Side-chain changes in a nanobody directed at a Paenibacillus DUF4309 protein

The starting design was a 124-residue nanobody that met its target, a DUF4309 domain-containing protein from Paenibacillus, through all three CDR loops. All structures and binding outcomes described here were predicted computationally, and none was measured. Numbering is sequential along each chain and follows no antibody scheme.

Target sequence: MRLRGVFLLPLVVWMLAGCGSSSPGLTEEDLSISKIGDSRAKVEYGMDRTDAEKILGTGKKHSSTITHYDPGISVFYRGDKVAGITLGKQSADVYQTSKLIKAGMARSDIREIYGTENARFDSPKSLLYTYDTKEKTFLSDIPKDIDNDELINIIQISIQFDDEENAQSITLIDERMASYLY

Starting design: QVQLQQSGGGLVQAGGSLRLSCAASGRILLIFNTGWFRQAPGKEREFVGGISIFSGRPTYADSVRGRFTISRDDAKATVYLQMNSLKPEDTAVYYCATRVLIEEDGYPILKRIWGQGTQVTVSS

In silico complex, binder last:
Amino acid sequence: MRLRGVFLLPLVVWMLAGCGSSSPGLTEEDLSISKIGDSRAKVEYGMDRTDAEKILGTGKKHSSTITHYDPGISVFYRGDKVAGITLGKQSADVYQTSKLIKAGMARSDIREIYGTENARFDSPKSLLYTYDTKEKTFLSDIPKDIDNDELINIIQISIQFDDEENAQSITLIDERMASYLY
Amino acid sequence: QVQLQQSGGGLVQAGGSLRLSCAASGRILLIFNTGWFRQAPGKEREFVGGISIFSGRPTYADSVRGRFTISRDDAKATVYLQMNSLKPEDTAVYYCATRVLIEEDGYPILKRIWGQGTQVTVSS
Repeated sequence: MRLRGVFLLPLVVWMLAGCGSSSPGLTEEDLSISKIGDSRAKVEYGMDRTDAEKILGTGKKHSSTITHYDPGISVFYRGDKVAGITLGKQSADVYQTSKLIKAGMARSDIREIYGTENARFDSPKSLLYTYDTKEKTFLSDIPKDIDNDELINIIQISIQFDDEENAQSITLIDERMASYLY
Repeated sequence: QVQLQQSGGGLVQAGGSLRLSCAASGRILLIFNTGWFRQAPGKEREFVGGISIFSGRPTYADSVRGRFTISRDDAKATVYLQMNSLKPEDTAVYYCATRVLIEEDGYPILKRIWGQGTQVTVSS
């Protein structure tokens, strides 16, 4: 006789239960943030500015592509759609990423979440993760002849650390926006 | 306070080479990208090429592709523009511009900072 109920419970949870269901791979969801304690209050990659501002509130435009929001958020817009987000120190109690990363987190914890071997650049001051969502792999370099239309499939996650190795900025951005010249 | 210091430039014969430097200083969280621009007398400023920390590979305007090379030295916070096979049409004031992430009043602010400009003159 099989123990049906017991083994079905861990099918999804066992593979994902360690760090609360984080996956080593990335998707466009990883370019999104939500309010801590309210996952429905989400600013999604590709969201229209008007919808994003229902969550973020009124912003202060810094340039044609960058708007600042309280507390400690900057959003990069491409054609009035969210193409990237930077979380600063003052966002730490309010916003988090889909993998539950927030400002103030220790470098070691972030490295464990994304995988220590997956970083494209890794130092006490900086982490960079680059991921191709089409090929579903972390990249050590971006192909030099990649089409511009394919750059939106490449996710960049950059974290800068203070002298105590805690995150002071977290940038979530697609490569097309990141490679914007200037 | 963040500053860009340019160096290099000068007078060179056609077919010659020059290397320009753009060094960033100040309290900087992240250098997002650096672009090179040029402006000849009576003309609008035009993009020459750029590099970002994210792509790691430079992009060039068609008019300079194959002749100019951009590289960076992260330890020195410096970006270089190597200009080869120079032509009289390359005569201009060259500017670097860098987008830097800084912390200001608790916000992550992305600012664009310009270098002071460097004259390049290519004689026939």

In CDR1, Leu29, Leu30 and Asn33 rested against target Gln168, Gln160 and Tyr182, respectively. In CDR2, Phe54 lay among target Leu128, Gln156, Ser158 and Ala178. In CDR3, Arg99 reached target Tyr182, while Tyr107 through Leu110 covered a surface including target Ile66, His68, Asp70, Ser74 and Phe76. Each mutant was built on and compared with the reference, meaning the best design up to that point.

Introducing p.Arg99Leu produced a large decline in predicted binding. The arginine had leaned on target Tyr182, whereas the leucine met Phe76 in a shifted pose. Binder Asn33 moved from target Tyr182 to Tyr180, and binder Leu29 and Leu101 lost their contacts. A branched, nonpolar side chain here may have favored a poorer overall fit.

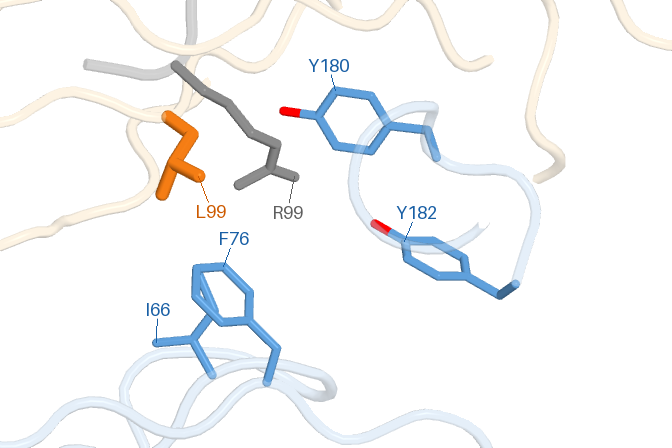
The p.Arg99Leu site, with the old side chain in gray, the new one in orange, and target Ile66, Phe76, Tyr180 and Tyr182 in blue. The close-ups each come from a single predicted structure, whose polar contacts are dashed; the description keeps to bonds found in a majority of the models.

The pair p.Asn33Val/p.Arg99Gln was probably neutral, according to the prediction. Both original residues had touched target Tyr182. In an altered pose, Val33 lay against target Ser179 and Leu181, while Gln99 hydrogen-bonded to target Thr65 and met Ile66 and Leu181. Binder Tyr107 lost its hold on target Asp70, so gains and losses may have cancelled. Neither change was adopted from this mutant.

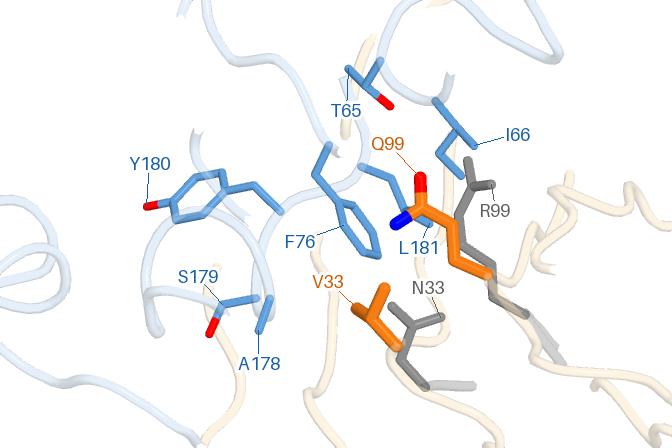
The p.Asn33Val/p.Arg99Gln sites with target Thr65, Ile66, Phe76 and Ala178 through Leu181.

Modelling suggested that p.Ile53Val did not appreciably affect recognition of the target. Neither side chain made a lasting target contact from this CDR2 position, consistent with tolerance of a smaller residue. Contacts gained elsewhere, including binder Phe54 against target Ile173, brought no evident benefit, and the starting design remained the reference.

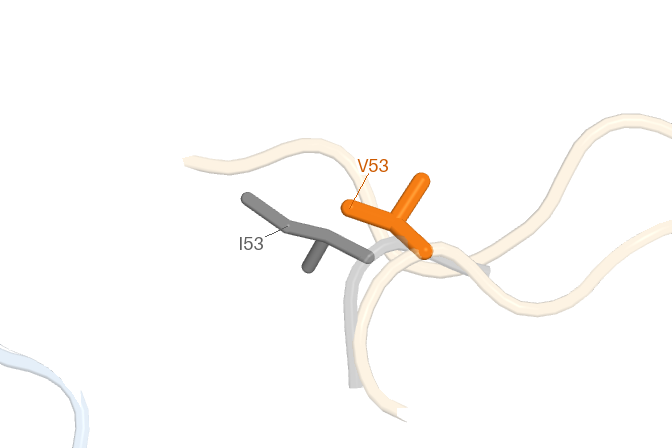
The p.Ile53Val site, with no target residue near enough to be drawn.

Predicted affinity after p.Ser55Phe/p.Asp105Leu stood far below that of the reference. Ser55 in CDR2 had only brushed target residues including Arg120, Ile142 and Glu175, and Asp105 in CDR3 had grazed Gln90. The mutant could not be placed reliably on the target. A bulky ring may have crowded the largely polar surroundings of position 55, but loss of the aspartate could also have contributed.

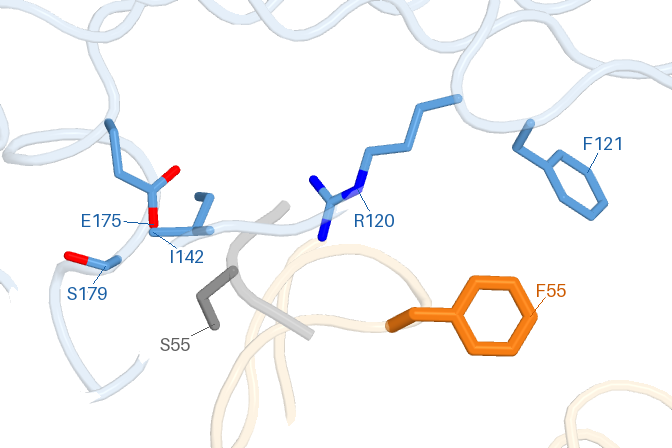
The p.Ser55Phe change superimposed on the earlier design's pose, with target Arg120, Phe121, Ile142, Glu175 and Ser179.

The p.Thr34Met/p.Phe54Leu mutant, modelled in complex with the target, appeared to be a stronger binder and became the reference. In CDR1, Thr34 had made no persistent contact, and Met34 only skimmed target Tyr182. Leu54 kept the phenylalanine's backbone hydrogen bond to target Arg120 and its contacts with Leu128 and Gln156, but released Ser158 and Ala178. Binder Leu30 and Phe32, respectively, took those up. The smaller residue may have made room for CDR1, although neither change could be credited alone.

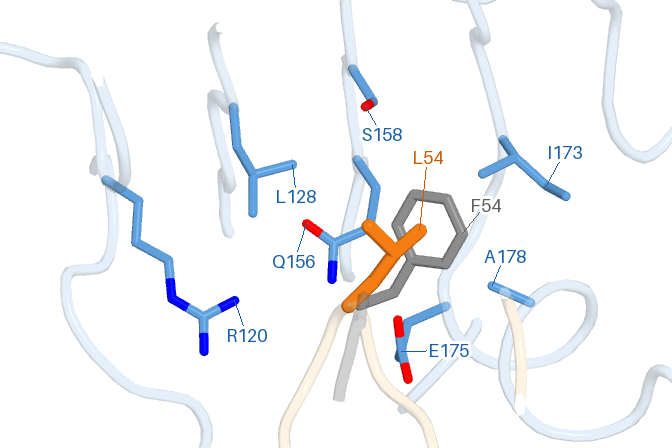
The p.Phe54Leu site with target Arg120, Leu128, Gln156, Ser158, Ile173, Glu175 and Ala178.

Introducing p.Asn33Val on this background improved predicted binding, and the change was carried forward. In the reference, Asn33 had hydrogen-bonded to the backbone of target Ala178 and Leu181 and touched Tyr182. Valine instead settled against Ser179 and Leu181, and the pose shifted so that binder Phe37 and Ala97 also met target Leu181. Nonpolar enclosure of that leucine plausibly outweighed the lost hydrogen bonds. The earlier neutral result with valine may have reflected the accompanying Gln99 or the different background.

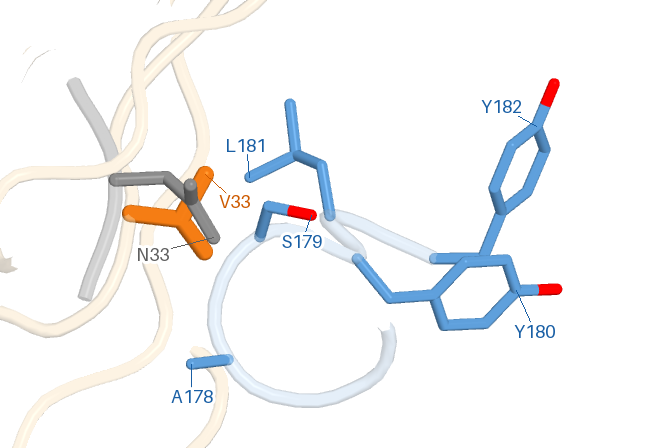
The p.Asn33Val site with target Ala178 through Tyr182.

The combination p.Ile53Met/p.Arg57Leu/p.Ile109Thr was probably a better binder by prediction, and all three changes entered the reference. Position 53 still had no stable partner. Arg57 had hydrogen-bonded to target Asn148 and the Ile146 backbone and touched Leu151, whereas Leu57 made a hydrophobic contact with target Ile142. In CDR3, Thr109 kept the isoleucine's contact with target His68 and added His62. Binder Phe32 also gained target Ile173 and Ala178. Better nonpolar packing may have helped, but the individual contributions were not separated.

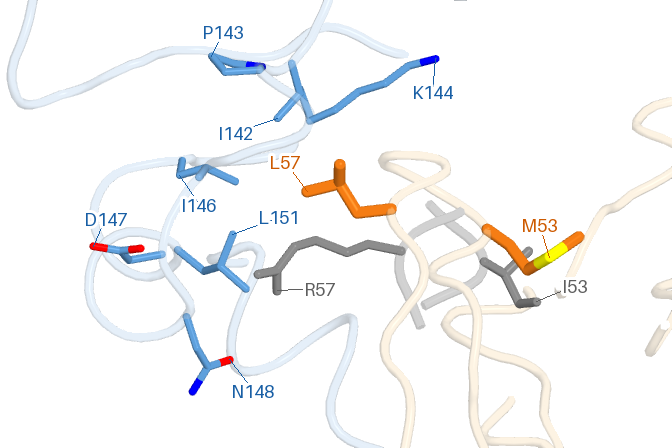
The p.Ile53Met/p.Arg57Leu sites with target Ile142, Pro143, Lys144, Ile146, Asp147, Asn148 and Leu151.

Modelling suggested that p.Gly106Ser left recognition essentially unaltered. Glycine and serine alike made only glancing contact with target Gly72 and Gln90. The hydroxyl apparently found no useful partner at this edge of CDR3, and glycine was retained.

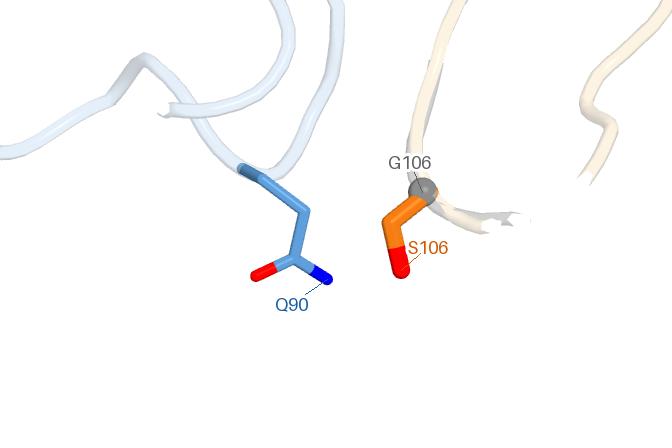
The p.Gly106Ser site with target Gln90.

Computed affinity after p.Pro108Gly fell below that of the reference. Proline had fitted against target Ser74, Thr86 and Gly88, with its backbone hydrogen-bonded to Ser74. Glycine held no lasting contact, and neighboring binder Thr109 lost target His68. The proline ring probably both covered this patch of strand surface and stiffened CDR3, which a flexible glycine would not do.

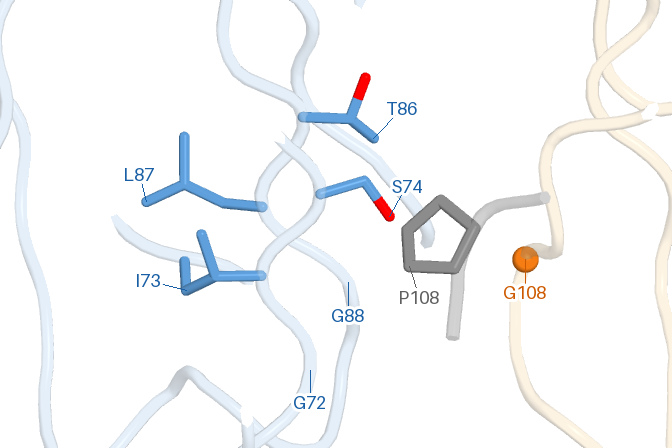
The p.Pro108Gly site with target Gly72 through Ser74 and Thr86 through Gly88.

The p.Val33Asn/p.Leu54Phe/p.Pro108Gly mutant seemed a much weaker binder in the modelled complex. Asn33 kept the valine's contact with target Leu181 but exchanged Ser179 for a hydrogen bond to the Tyr180 backbone. Phe54 added target Leu128, Ser158 and Ala178 to the leucine's contacts. Gly108 preserved the backbone bond to target Ser74 but lost the ring's packing. The decline exceeded that for p.Pro108Gly alone, suggesting a further cost from one or both reversions despite their added contacts.

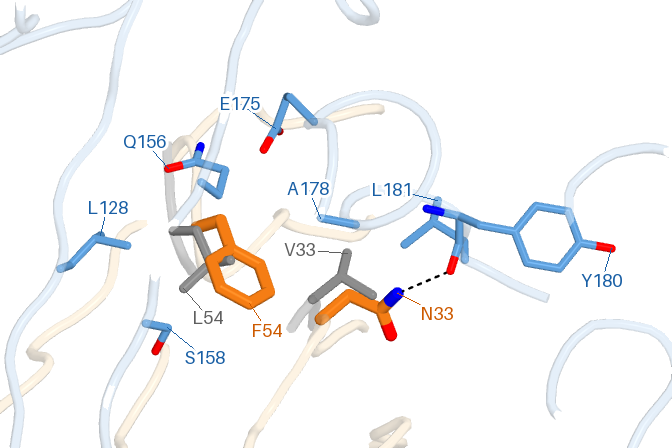
The p.Val33Asn/p.Leu54Phe sites with target Leu128, Gln156, Ser158, Glu175, Ala178, Tyr180 and Leu181.

Introducing p.Arg112Glu brought no clear shift in predicted binding, and the reference was kept. This CDR3 arginine had hydrogen-bonded to the backbone of target Leu181 and Tyr182, while glutamate found no consistent partner. The lost contacts did not explain the neutral result, although water may have replaced such bonds at little cost.

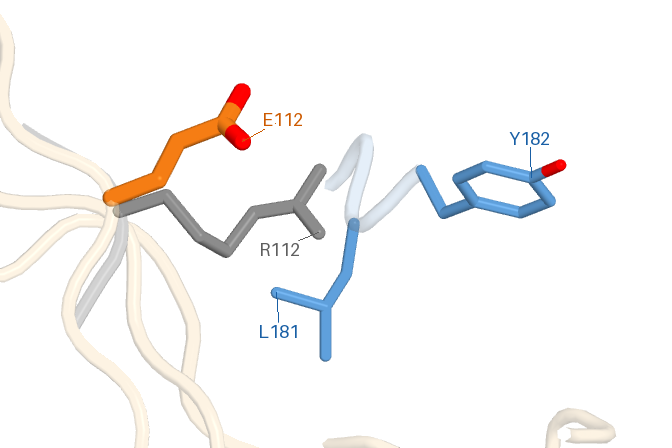
The p.Arg112Glu site with target Leu181 and Tyr182.

The change p.Arg99Ala was computed to be roughly neutral and was not adopted. Arginine had hydrogen-bonded to the backbone of target Met177 and Tyr180 and lain along Tyr180 and Leu181. Alanine kept only Leu181. CDR1 may have compensated, since binder Phe32 gained target Leu181 while binder Val33 and Met34 engaged target Tyr182. Arginine thus appeared dispensable on this background.

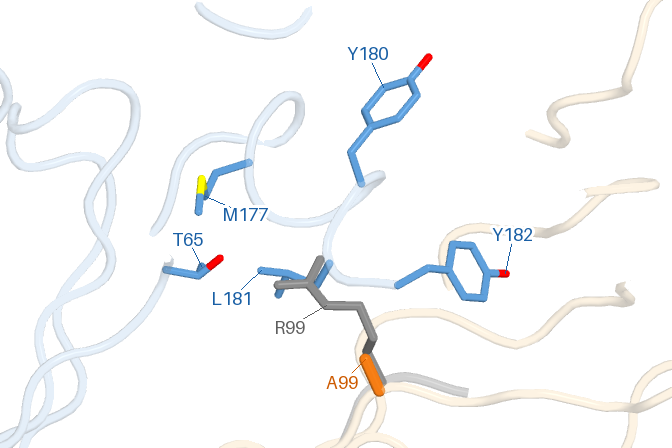
The p.Arg99Ala site with target Thr65, Met177, Tyr180, Leu181 and Tyr182.

Modelling suggested that p.Gly106Trp had little effect on recognition. The indole rested on target Gln90, which glycine had scarcely reached, but leaning on a polar loop residue apparently added little. Tolerance of both serine and tryptophan implied open space here, and the reference again kept glycine.

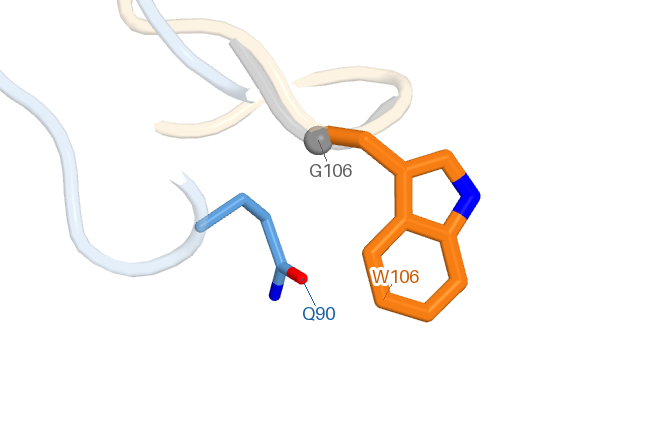
The p.Gly106Trp site with target Gln90.

Expected affinity after p.Leu54Thr/p.Tyr107Asn stood below that of the reference. Thr54 retained the backbone bond to target Arg120 but traded contact with Gln156 for a hydrogen bond to Glu175. Tyr107 had covered target His68, Tyr69, Asp70 and Gly72 and hydrogen-bonded to Asp70. Asn107 instead met target Gly72, Gly88 and Gln90 and bonded to the backbone of Lys89 and Gln90. Binder Leu30 and Phe32 also lost contacts. The new polar interactions seemingly failed to replace the lost packing, though either change could have been responsible.

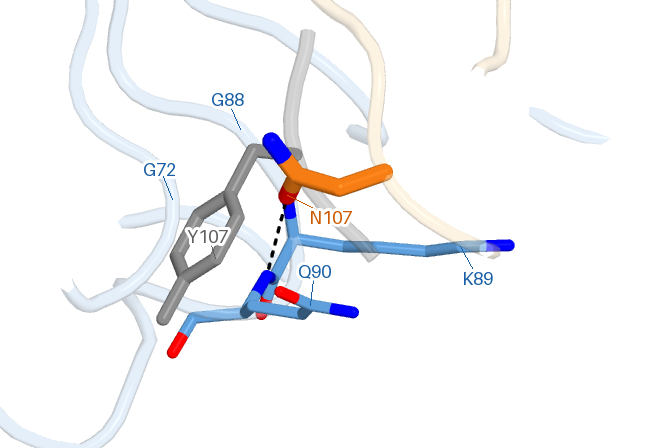
The p.Tyr107Asn site, with the old binder superimposed on the new pose, beside target Gly72, Gly88, Lys89 and Gln90.

The p.Ser55Asp/p.Arg99Leu mutant, modelled with the target, appeared to bind far more weakly. Ser55 had hydrogen-bonded to target Glu175, whereas Asp55 touched target Ile142 and put a negative charge beside that glutamate. Leu99 kept target Leu181 but lost the arginine's bonds to the Met177 and Tyr180 backbone. Alanine had shed those bonds without evident cost, so charge repulsion at position 55, leucine's shape at position 99, or both were likelier causes.

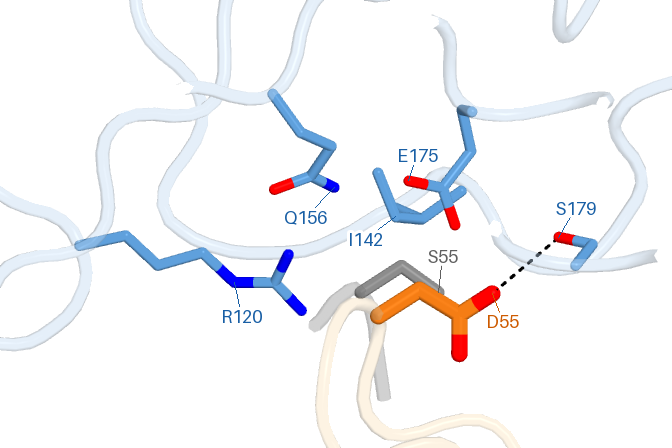
The p.Ser55Asp site with target Arg120, Ile142, Gln156, Glu175 and Ser179.

The best design overall carried p.Asn33Val/p.Thr34Met/p.Ile53Met/p.Phe54Leu/p.Arg57Leu/p.Ile109Thr. It was predicted to bind far better than the starting design, and its interface was modelled with confidence.

Final design: QVQLQQSGGGLVQAGGSLRLSCAASGRILLIFVMGWFRQAPGKEREFVGGISMLSGLPTYADSVRGRFTISRDDAKATVYLQMNSLKPEDTAVYYCATRVLIEEDGYPTLKRIWGQGTQVTVSS

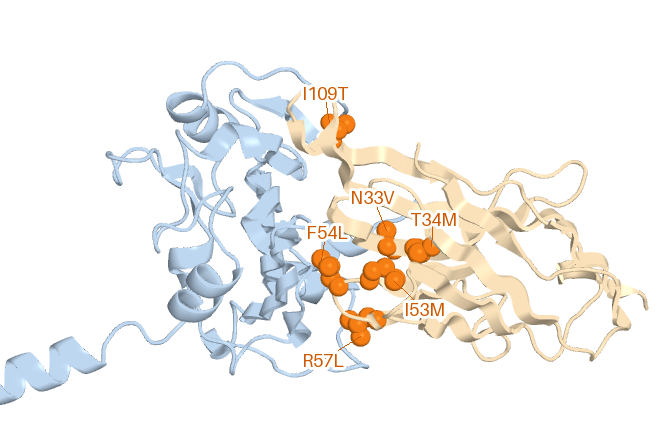
The whole final complex, with the target in pale blue, the binder in pale orange and side chains differing from the start as orange spheres.

Taken together, the predictions favored a nonpolar cradle around target Leu181, formed by binder Val33 and framework Phe37 and Phe47, with binder Leu30 and Phe32 covering the region around target Thr171. Valine at position 33 was the only change to improve predicted binding on its own. In CDR3, they favored a rigid Pro108 against target Ser74 and Thr86 and, less certainly, an aromatic Tyr107 beside target Asp70. In CDR2, the preferred design placed a mid-sized aliphatic Leu54 against target Gln156, a small hydrogen-bonding Ser55 at target Glu175 and a hydrophobic Leu57 on target Ile142. Support for Leu54 and Leu57, as for binder Met34, Met53 and Thr109, came only from combined changes.

Binder positions 106 and 112 tolerated the replacements tried, and position 99 accepted alanine. The predictions disfavored leucine at 99 and glycine at 108, along with mutants carrying a bulky or acidic residue at 55 or small polar residues at both 54 and 107. In general they favored well-fitted nonpolar contact over additional hydrogen bonds.